This site on a Paenibacillus Zn-dependent hydroxyacylglutathione hydrolase poses a mixed chemical problem: exposed aromatic and aliphatic side chains lie among acids, lysines and small polar groups. A binder has to cover the greasy parts without burying nearby charges unpartnered. Ours is an antibody Fv, numbered sequentially along each chain.

Target sequence: MTAREMHAQEVAMKAIDREELFILDVRNPSDFEEWKIEGRNFQLLNIPYFDLIDGVEEILDQIPSELEVLVVCAKEGSSIMVADMLAEQGRSVAYLKGGMKAGANILYR

Starting binder: VH: QVQLKQSGPGLVQPSQSLSITCTVSGFSLTDYIVHWVRQSPGKGLEWLGLIYPKGRTSYSPAFISRLSISEDNSKSQVFFKMNSLQADDTAIYFCARWDDEDFPGGMDYWGQGTSVTVSS VL: DIVMTQSQKFMSTTVGDRVSITCKASQNIGNNLAWYQQKPGQSPKLLIYSASSRHTGVPDRFTGSGSGTDFTLTISNMQSEDLADYFCQQSYIFPLITFGGGTKLEIK

Modelled complex:
Amino acid sequence: MTAREMHAQEVAMKAIDREELFILDVRNPSDFEEWKIEGRNFQLLNIPYFDLIDGVEEILDQIPSELEVLVVCAKEGSSIMVADMLAEQGRSVAYLKGGMKAGANILYR
Amino acid sequence: QVQLKQSGPGLVQPSQSLSITCTVSGFSLTDYIVHWVRQSPGKGLEWLGLIYPKGRTSYSPAFISRLSISEDNSKSQVFFKMNSLQADDTAIYFCARWDDEDFPGGMDYWGQGTSVTVSS
Amino acid sequence: DIVMTQSQKFMSTTVGDRVSITCKASQNIGNNLAWYQQKPGQSPKLLIYSASSRHTGVPDRFTGSGSGTDFTLTISNMQSEDLADYFCQQSYIFPLITFGGGTKLEIK
Repeated sequence: MTAREMHAQEVAMKAIDREELFILDVRNPSDFEEWKIEGRNFQLLNIPYFDLIDGVEEILDQIPSELEVLVVCAKEGSSIMVADMLAEQGRSVAYLKGGMKAGANILYR
Repeated sequence: QVQLKQSGPGLVQPSQSLSITCTVSGFSLTDYIVHWVRQSPGKGLEWLGLIYPKGRTSYSPAFISRLSISEDNSKSQVFFKMNSLQADDTAIYFCARWDDEDFPGGMDYWGQGTSVTVSS
Repeated sequence: DIVMTQSQKFMSTTVGDRVSITCKASQNIGNNLAWYQQKPGQSPKLLIYSASSRHTGVPDRFTGSGSGTDFTLTISNMQSEDLADYFCQQSYIFPLITFGGGTKLEIK
């Protein structure tokens, strides 16, 4: 399986429609604390990409298998890497096109 | 603004140890990987090793037997130590921050360099 | 080990020219390539990462292209401040990093 691309507009619509979404934010801790994607039925987890360079096996028990997982980083490179790792582990996965930087105008609240 | 400032000796006797301190500002060592790279006329740029946030290290196989990298987050400092220097270790030594915005990235900010001459 | 080859050690150019600097990897490295500029007495400065993405503040006359094994840094409308050494860098199996030997741009 390979990760699909998700755009910020889709994420915003999921928040408005109160859909469930699991967001894995792989940015550094300071960027995550400054601001993060939020939605009433979204679950958020921050695990910086540098903790995942060797694989995702140790964090799989924190990642639901029934929900689509959206991986985000500042742009998209780290999120694609981690999303592909999760997809190889059988998760339904997307990455945010253009990352938090491109999505900020739509997603920042 | 992001800065990496390096200190340490410039002249080292053969077989002695080299110690360089890289003091960072404008970012936290809990957020960024820091690399060490050296540059010499004969060998160009050579990657030596790195330290991850939380202190895990990786070293180039060519240097692993004599290289140690550590950090003190409370002082915003990364410490570089290399043992058993020889003449061909004469180089400019840099610390550099790995870009966190995207992957694969690059070393987006570099220290000013520490010129090291190994002579007897 | 992944060897990065910059076959031209020196390139002569004039202000206003278009210059292309090449870098070849000994194996497929995807887009795991960065370009650096270095002026005498200074530290390297990141220009391009991920083969084609400009680092913040880099003028748009600098363009990175290529993937796999063959990569090019192109400078359009060459300026006098662009006279420098240029190095490529691979990170395909992070953290094992290697650099190209460099290409020095000189005035004709």

Structures and outcomes here are all computed, so treat each effect on binding as an educated guess that has not been measured.

Initially, the antibody covers the target's Tyr49, Phe50, Ile53 and Met81 with nonpolar side chains. Around them it makes hydrogen bonds to target Asn28, Ser30 and Lys75, and salt bridges to target Asp51, Asp54 and Lys101. Each candidate is built on the best design so far, called the template, and compared with it.

## Candidate 1: an amide and a glycine

The binder bearing heavy-chain Asp31→Asn and light-chain Tyr49→Gly is predicted to underperform the template by a wide margin. In the template, this CDR-H1 aspartate rests against target Asn28 and hydrogen-bonds to target Ser30, including its backbone, while the framework tyrosine bonds to target Lys75. The candidate cannot be placed reliably. Neutral asparagine may be a poorer acceptor, but glycine could also unsettle the framework.

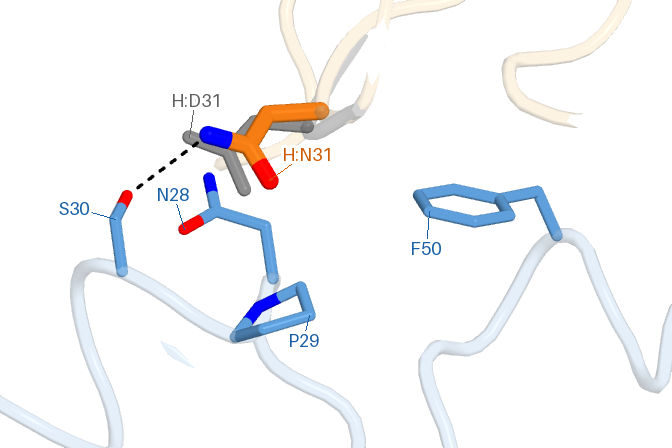
Heavy-chain Asp31→Asn near target Asn28 and Ser30, with the old side chain gray, the new one orange and target residues blue. These views use one predicted model apiece and draw its polar contacts as dashes; the text counts only contacts that most of the models share.

## Candidate 2: an arginine and a valine

Given heavy-chain Thr30→Arg and light-chain Tyr49→Val, the candidate is expected to surpass the template. Threonine only grazes target Pro29 and Phe50, whereas the long, positive arginine hydrogen-bonds to target Ser30 and forms a salt bridge with target Glu33. Valine gives up the bond to target Lys75, so arginine is the likelier source of the gain. Both changes carry forward.

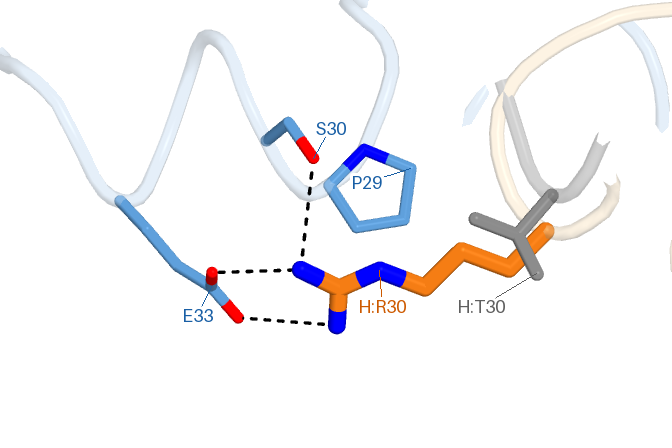
Heavy-chain Thr30→Arg beside target Pro29, Ser30 and Glu33.

## Candidate 3: methionines in CDR-H2

With heavy-chain Tyr52→Met and Pro53→Met, predicted binding appears greatly diminished. The template's tyrosine lies against target Phe50 and Ile53, and its proline also meets Phe50. No dependable pose emerges for the candidate. Methionine is hydrophobic too, but flexible chains probably substitute poorly for rings that hold their shape.

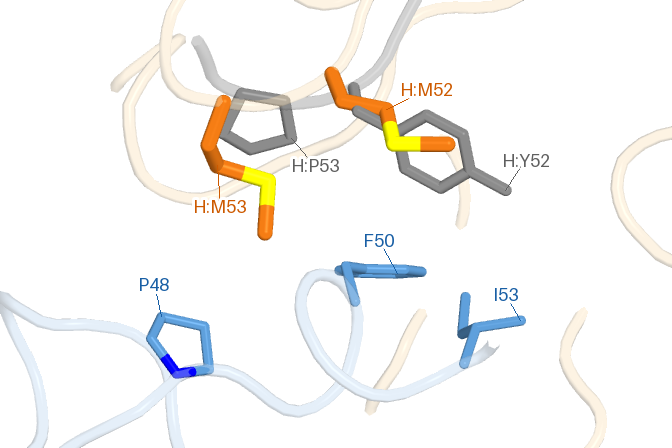
Heavy-chain Tyr52→Met and Pro53→Met near target Phe50 and Ile53.

## Candidate 4: across the heavy-chain loops

The heavy chain receives Arg30→Thr, Tyr52→Leu, Asp100→Asn and Phe103→Tyr, and the predicted outcome is a steep decline. Threonine forfeits the links to target Ser30 and Glu33, and leucine loses hold of target Phe50 and Ile53. In CDR-H3, Asn100 still bonds to target Asn28 and escapes the repulsion from target Asp31, while Tyr103 keeps the ring's contacts. Elsewhere, heavy-chain Trp98 gains a bond to target Tyr49, and heavy-chain Glu101 loses its backbone bond to target Lys75. The losses at 30 and 52 look the likeliest causes.

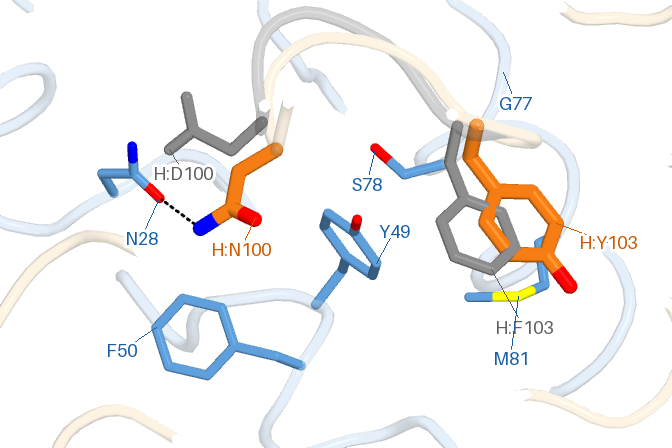
Heavy-chain Phe103→Tyr and Asp100→Asn near target Asn28, Tyr49, Ser78 and Met81.

## Candidate 5: shifting charges

Combining heavy-chain Tyr32→Arg, Arg56→His, Asp100→His and Phe103→Asp yields a binder predicted to grip far less firmly than the template. Tyr32 only brushes target Asn28, but Arg56 pairs with target Asp54, Asp100 bonds to target Asn28, and Phe103 nestles against target Tyr49, Ser78 and Met81. The candidate's pose is unresolved. Putting a carboxylate on that largely nonpolar patch is probably costly, since it must shed water without finding a countercharge.

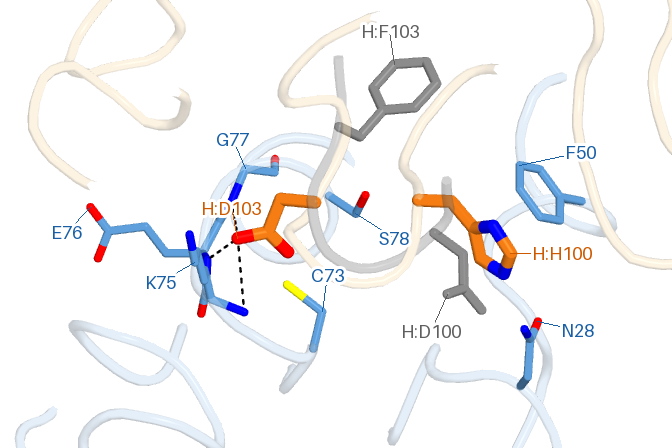
Heavy-chain Phe103→Asp and Asp100→His near target Asn28, Gly77 and Ser78.

## Candidate 6: CDR-H2, CDR-H3 and CDR-L3

The short version for heavy-chain Tyr52→Phe and Asp99→Asn with light-chain Ile93→Gln and Pro95→Ser: predicted binding is better. Phe52 keeps a ring on target Phe50 but lets go of target Ile53. Asn99 skims target Tyr49 as the aspartate did, and neither light-chain position makes lasting contact, before or after.

Elsewhere on the heavy chain, Asp102 gains a salt bridge to target Lys75 and Asp31 settles against target Ser30, while Glu101 loses its backbone bond to Lys75. The benefit may be indirect, and no single change can claim it. All four enter the template.

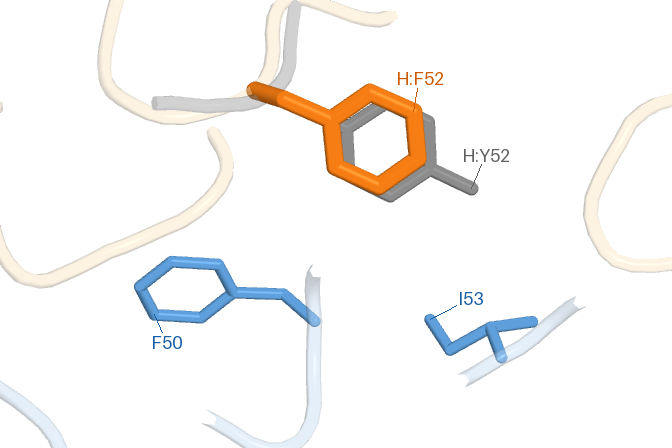
Heavy-chain Tyr52→Phe beside target Phe50 and Ile53.

## Candidate 7: an amide and a serine

The binder bearing heavy-chain Asp31→Asn and light-chain Phe94→Ser performs far below the template in the prediction, and finds no reliable pose. The changes disturb the hydrogen bonding at target Ser30 and remove the CDR-L3 ring that covers target Ile53. Asn31 is shared with candidate 1, which raises suspicion, although a small polar serine is also poor cover for isoleucine.

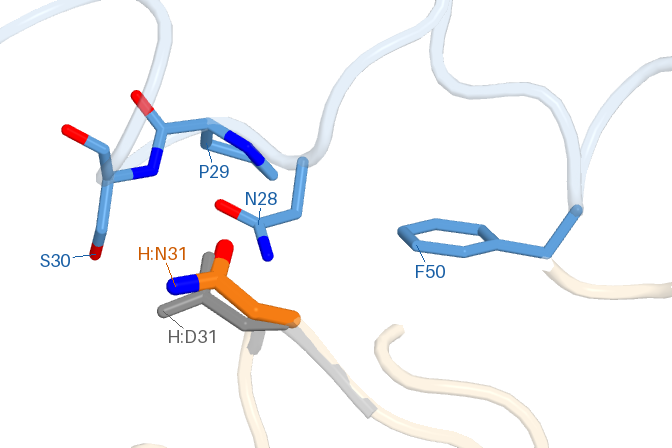
Heavy-chain Asp31→Asn near target Asn28 and Ser30, with the candidate laid onto the template's pose.

## Candidate 8: positions 30 and 103

Given heavy-chain Arg30→Phe and Phe103→Leu, the candidate is expected to fall short of the template. Phe30 cannot reproduce the bonds to target Ser30 and Glu33, and hardly reaches target Pro29 and Phe50. The smaller Leu103 retains target Tyr49 and Met81 but leaves Gly77 and Ser78. Heavy-chain Asp102 also trades its salt bridge with target Lys75 for a bond to the Gly77 backbone. Both lost charge pairing and thinner packing plausibly contribute.

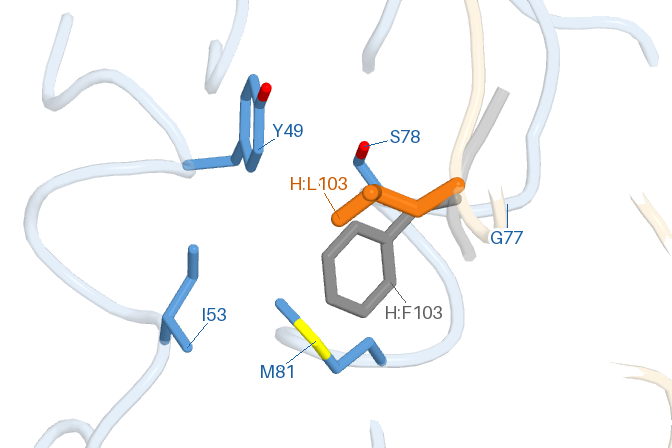
Heavy-chain Phe103→Leu near target Tyr49, Gly77, Ser78 and Met81.

## Candidate 9: positions 30 and 102

In the presence of heavy-chain Arg30→Tyr and Asp102→Asn, modelled binding appears sharply diminished. Tyrosine loses the bonds to target Ser30 and Glu33. Asparagine still leans on target Lys75 but has no charge to pair with it. Removing salt bridges from separate loops at once may explain the size of the drop.

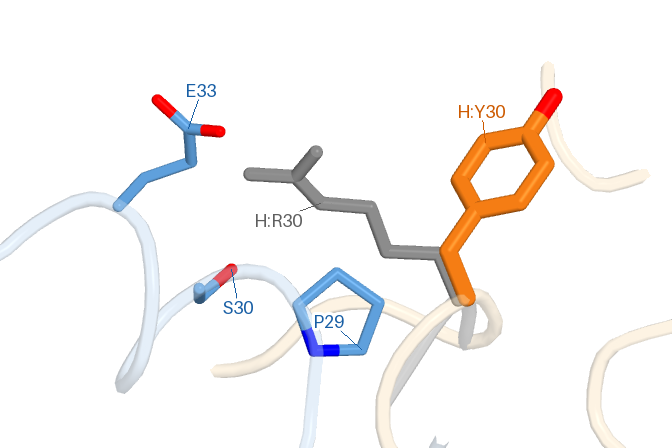
Heavy-chain Arg30→Tyr beside target Pro29, Ser30 and Glu33.

## Candidate 10: around target Phe50 and Ile53

Here the changes are heavy-chain Ile33→Glu, Pro53→Glu and Arg56→Gln, plus light-chain Phe94→Leu, and the predicted outcome is a large decline. In the template, Ile33 and Pro53 press on target Phe50 and Phe94 on target Ile53, while Arg56 now only grazes target Phe50 and Asp54. The candidate has no trustworthy placement. Glutamates probably suit this spot badly, facing a phenyl ring with target Asp51 nearby.

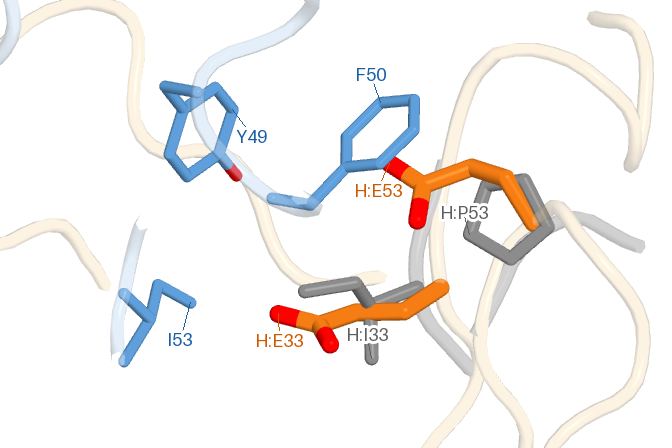
Heavy-chain Ile33→Glu and Pro53→Glu near target Phe50 and Ile53, superimposed on the template's pose.

## Candidate 11: same charges, different shapes

Heavy-chain Asp31→Glu with Arg56→Lys yields a binder expected to hold the target much less firmly, and its pose is uncertain. Since Arg56 makes only glancing contact in this template, suspicion falls on position 31. Glutamate keeps the charge, but its extra methylene could push the carboxylate out of register with target Ser30.

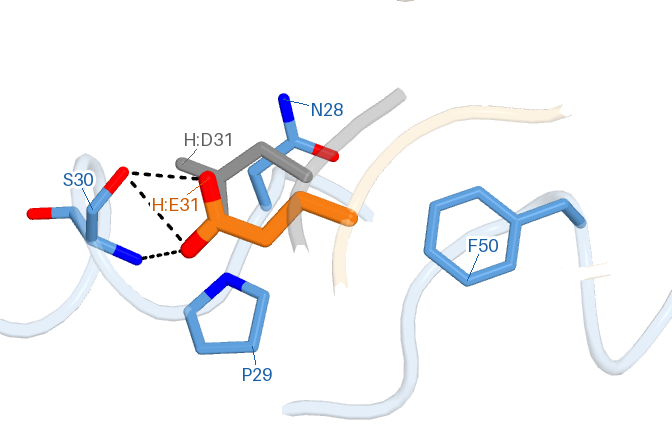
Heavy-chain Asp31→Glu near target Asn28, Pro29 and Ser30.

## Candidate 12: two reversions

For heavy-chain Arg30→Thr and Asn99→Asp, the short version is that binding is likely worse. Threonine again loses the bonds to target Ser30 and Glu33, while position 99 gives up only a faint touch on target Tyr49. This supports a real role for arginine, although the restored negative charge at 99 may also matter.

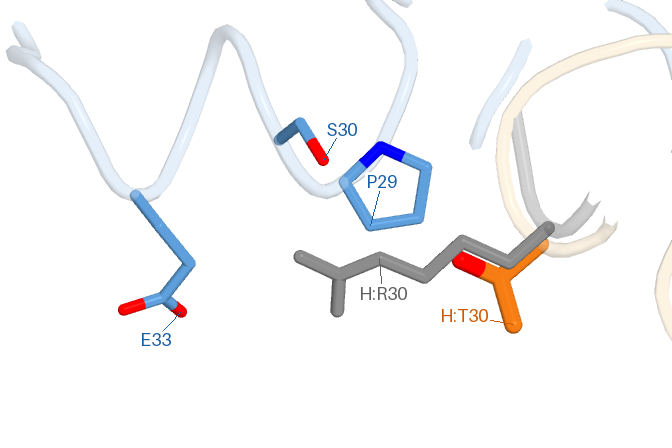
Heavy-chain Arg30→Thr beside target Pro29, Ser30 and Glu33.

## Candidate 13: nonpolar changes in CDR-H3

The binder bearing heavy-chain Phe103→Trp and Met107→Leu is predicted to outperform the template. Tryptophan keeps phenylalanine's contacts with target Tyr49, Gly77, Ser78 and Met81, and its larger ring system also reaches target Ile53. Neither residue at 107 steadily touches the target. Broader nonpolar coverage is the natural inference, though leucine could help from within the antibody. Both changes are kept.

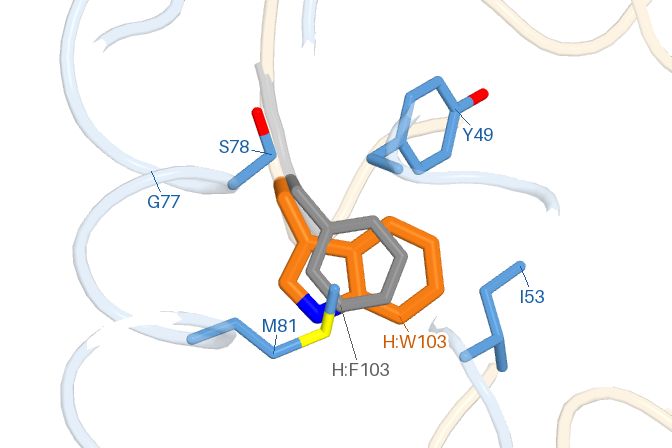
Heavy-chain Phe103→Trp among target Tyr49, Ile53, Gly77, Ser78 and Met81.

## Candidate 14: near target Asn28 and Phe50

Given heavy-chain Asp31→Leu, Tyr32→Lys, Pro53→Arg and Asp100→Glu, expected binding falls far short of the template's, with no credible pose. Leucine's side chain cannot hydrogen-bond to target Ser30, and arginine puts a bulky charge where proline meets target Phe50. The other changes alter residues that touch target Asn28. With so much disturbed, the blame cannot be apportioned.

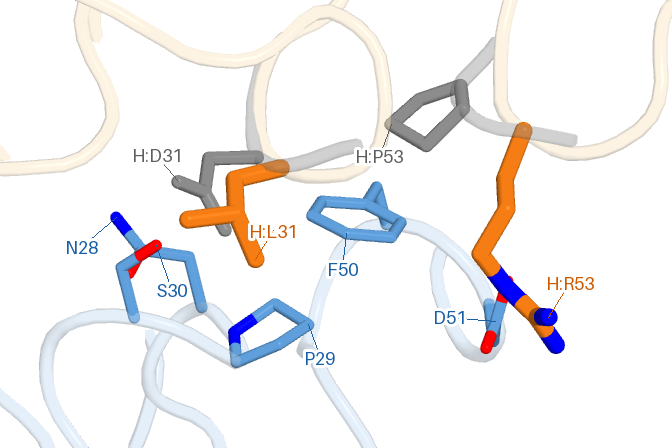
Heavy-chain Asp31→Leu and Pro53→Arg near target Ser30 and Phe50, overlaid on the template's pose.

## Candidate 15: moving an arginine

With heavy-chain Arg30→Tyr and Tyr32→Arg, binding appears diminished in the prediction. The links to target Ser30 and Glu33 disappear, and Arg32 merely brushes target Asn28, as tyrosine did. Heavy-chain Asp100 gains contact with target Tyr49, which does not make up the difference. The loop's net charge is unchanged, suggesting that arginine helps only where it can reach a partner.

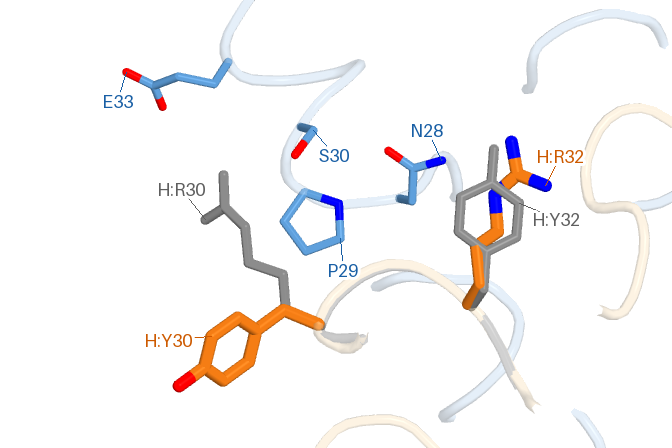
Heavy-chain Arg30→Tyr and Tyr32→Arg near target Asn28, Ser30 and Glu33.

## Candidate 16: three acids and a ring

The binder receives heavy-chain Asp31→Asn, Glu101→Asp and Asp102→Arg, along with light-chain Phe94→Met, and the computed outcome is a severe decline. It cannot be placed with confidence. Besides altering the contacts with target Ser30 and Ile53, these changes shorten the acid that reaches target Lys101 and reverse the charge facing target Lys75. Repulsion there may compound any cost of Asn31.

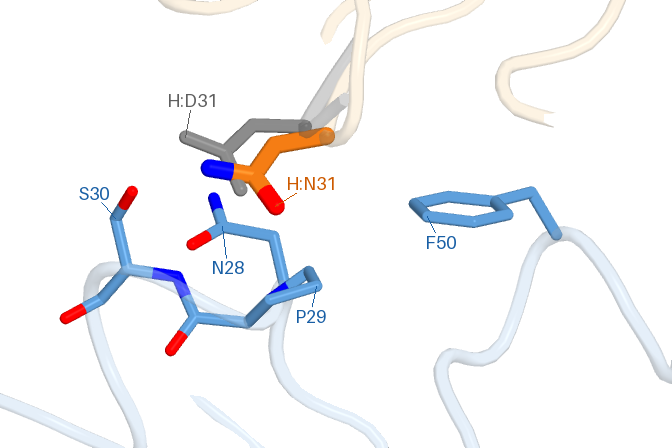
Heavy-chain Asp31→Asn near target Asn28 and Ser30, shown in the template's pose.

## Candidate 17: side-chain size and charge

Making heavy-chain Tyr32→Ser, Ile33→Phe, Pro53→Val and Glu101→Gln yields a binder predicted to grip far less firmly, without a settled pose. Tyr32 has little contact to lose, but glutamine cannot keep the salt bridge to target Lys101. Phenylalanine and valine remain nonpolar, yet may spoil the fit of Ile33 and Pro53 around target Phe50.

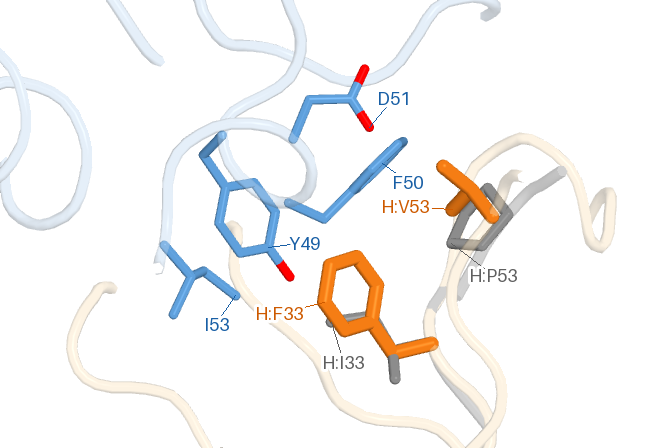
Heavy-chain Ile33→Phe and Pro53→Val near target Phe50 and Ile53, mapped onto the template's pose.

## What the predictions favor

Candidate 13 is the best design overall, with a confidently modelled interface and far better predicted binding than the start. It carries heavy-chain Thr30→Arg, Tyr52→Phe, Asp99→Asn, Phe103→Trp and Met107→Leu, plus light-chain Tyr49→Val, Ile93→Gln and Pro95→Ser.

Final binder: VH: QVQLKQSGPGLVQPSQSLSITCTVSGFSLRDYIVHWVRQSPGKGLEWLGLIFPKGRTSYSPAFISRLSISEDNSKSQVFFKMNSLQADDTAIYFCARWNDEDWPGGLDYWGQGTSVTVSS VL: DIVMTQSQKFMSTTVGDRVSITCKASQNIGNNLAWYQQKPGQSPKLLIVSASSRHTGVPDRFTGSGSGTDFTLTISNMQSEDLADYFCQQSYQFSLITFGGGTKLEIK

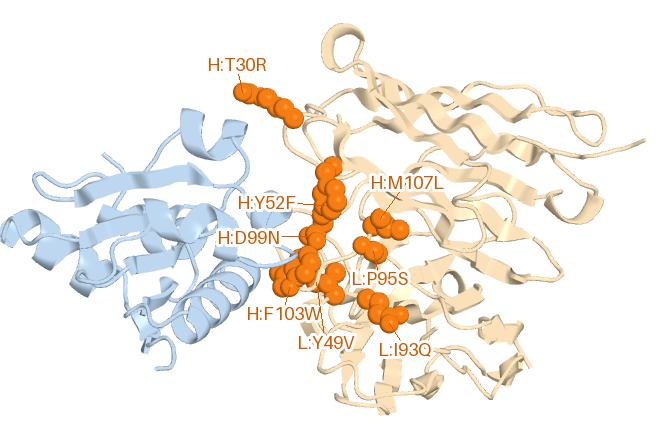
The whole final complex, with the target pale blue, the binder pale orange and side chains that differ from the start as orange spheres.

The predictions favor a closely fitted nonpolar center. Heavy-chain Ile33, Pro53 and an aromatic ring at 52 gather around target Phe50. A large aromatic at heavy-chain 103, tryptophan in the best design, spans target Tyr49, Ile53 and Met81, and light-chain Phe94 also covers Ile53.

Around that center, they favor precisely placed heavy-chain charges: Arg30 for target Ser30 and Glu33, Asp31 for target Ser30, Glu101 for target Lys101 and Asp102 for target Lys75. Asp100 bonds to target Asn28 despite a neighboring acid, while the bridge from Arg56 to target Asp54 comes and goes.

Every candidate that replaces heavy-chain Arg30, Asp31 or Pro53 fares worse, although each carries other changes too. With that caution, the predictions argue against putting charges on the nonpolar patch, trading its rings for smaller or more flexible side chains, neutralizing or reversing paired charges, and assuming that a similar residue can stand in for heavy-chain Asp31.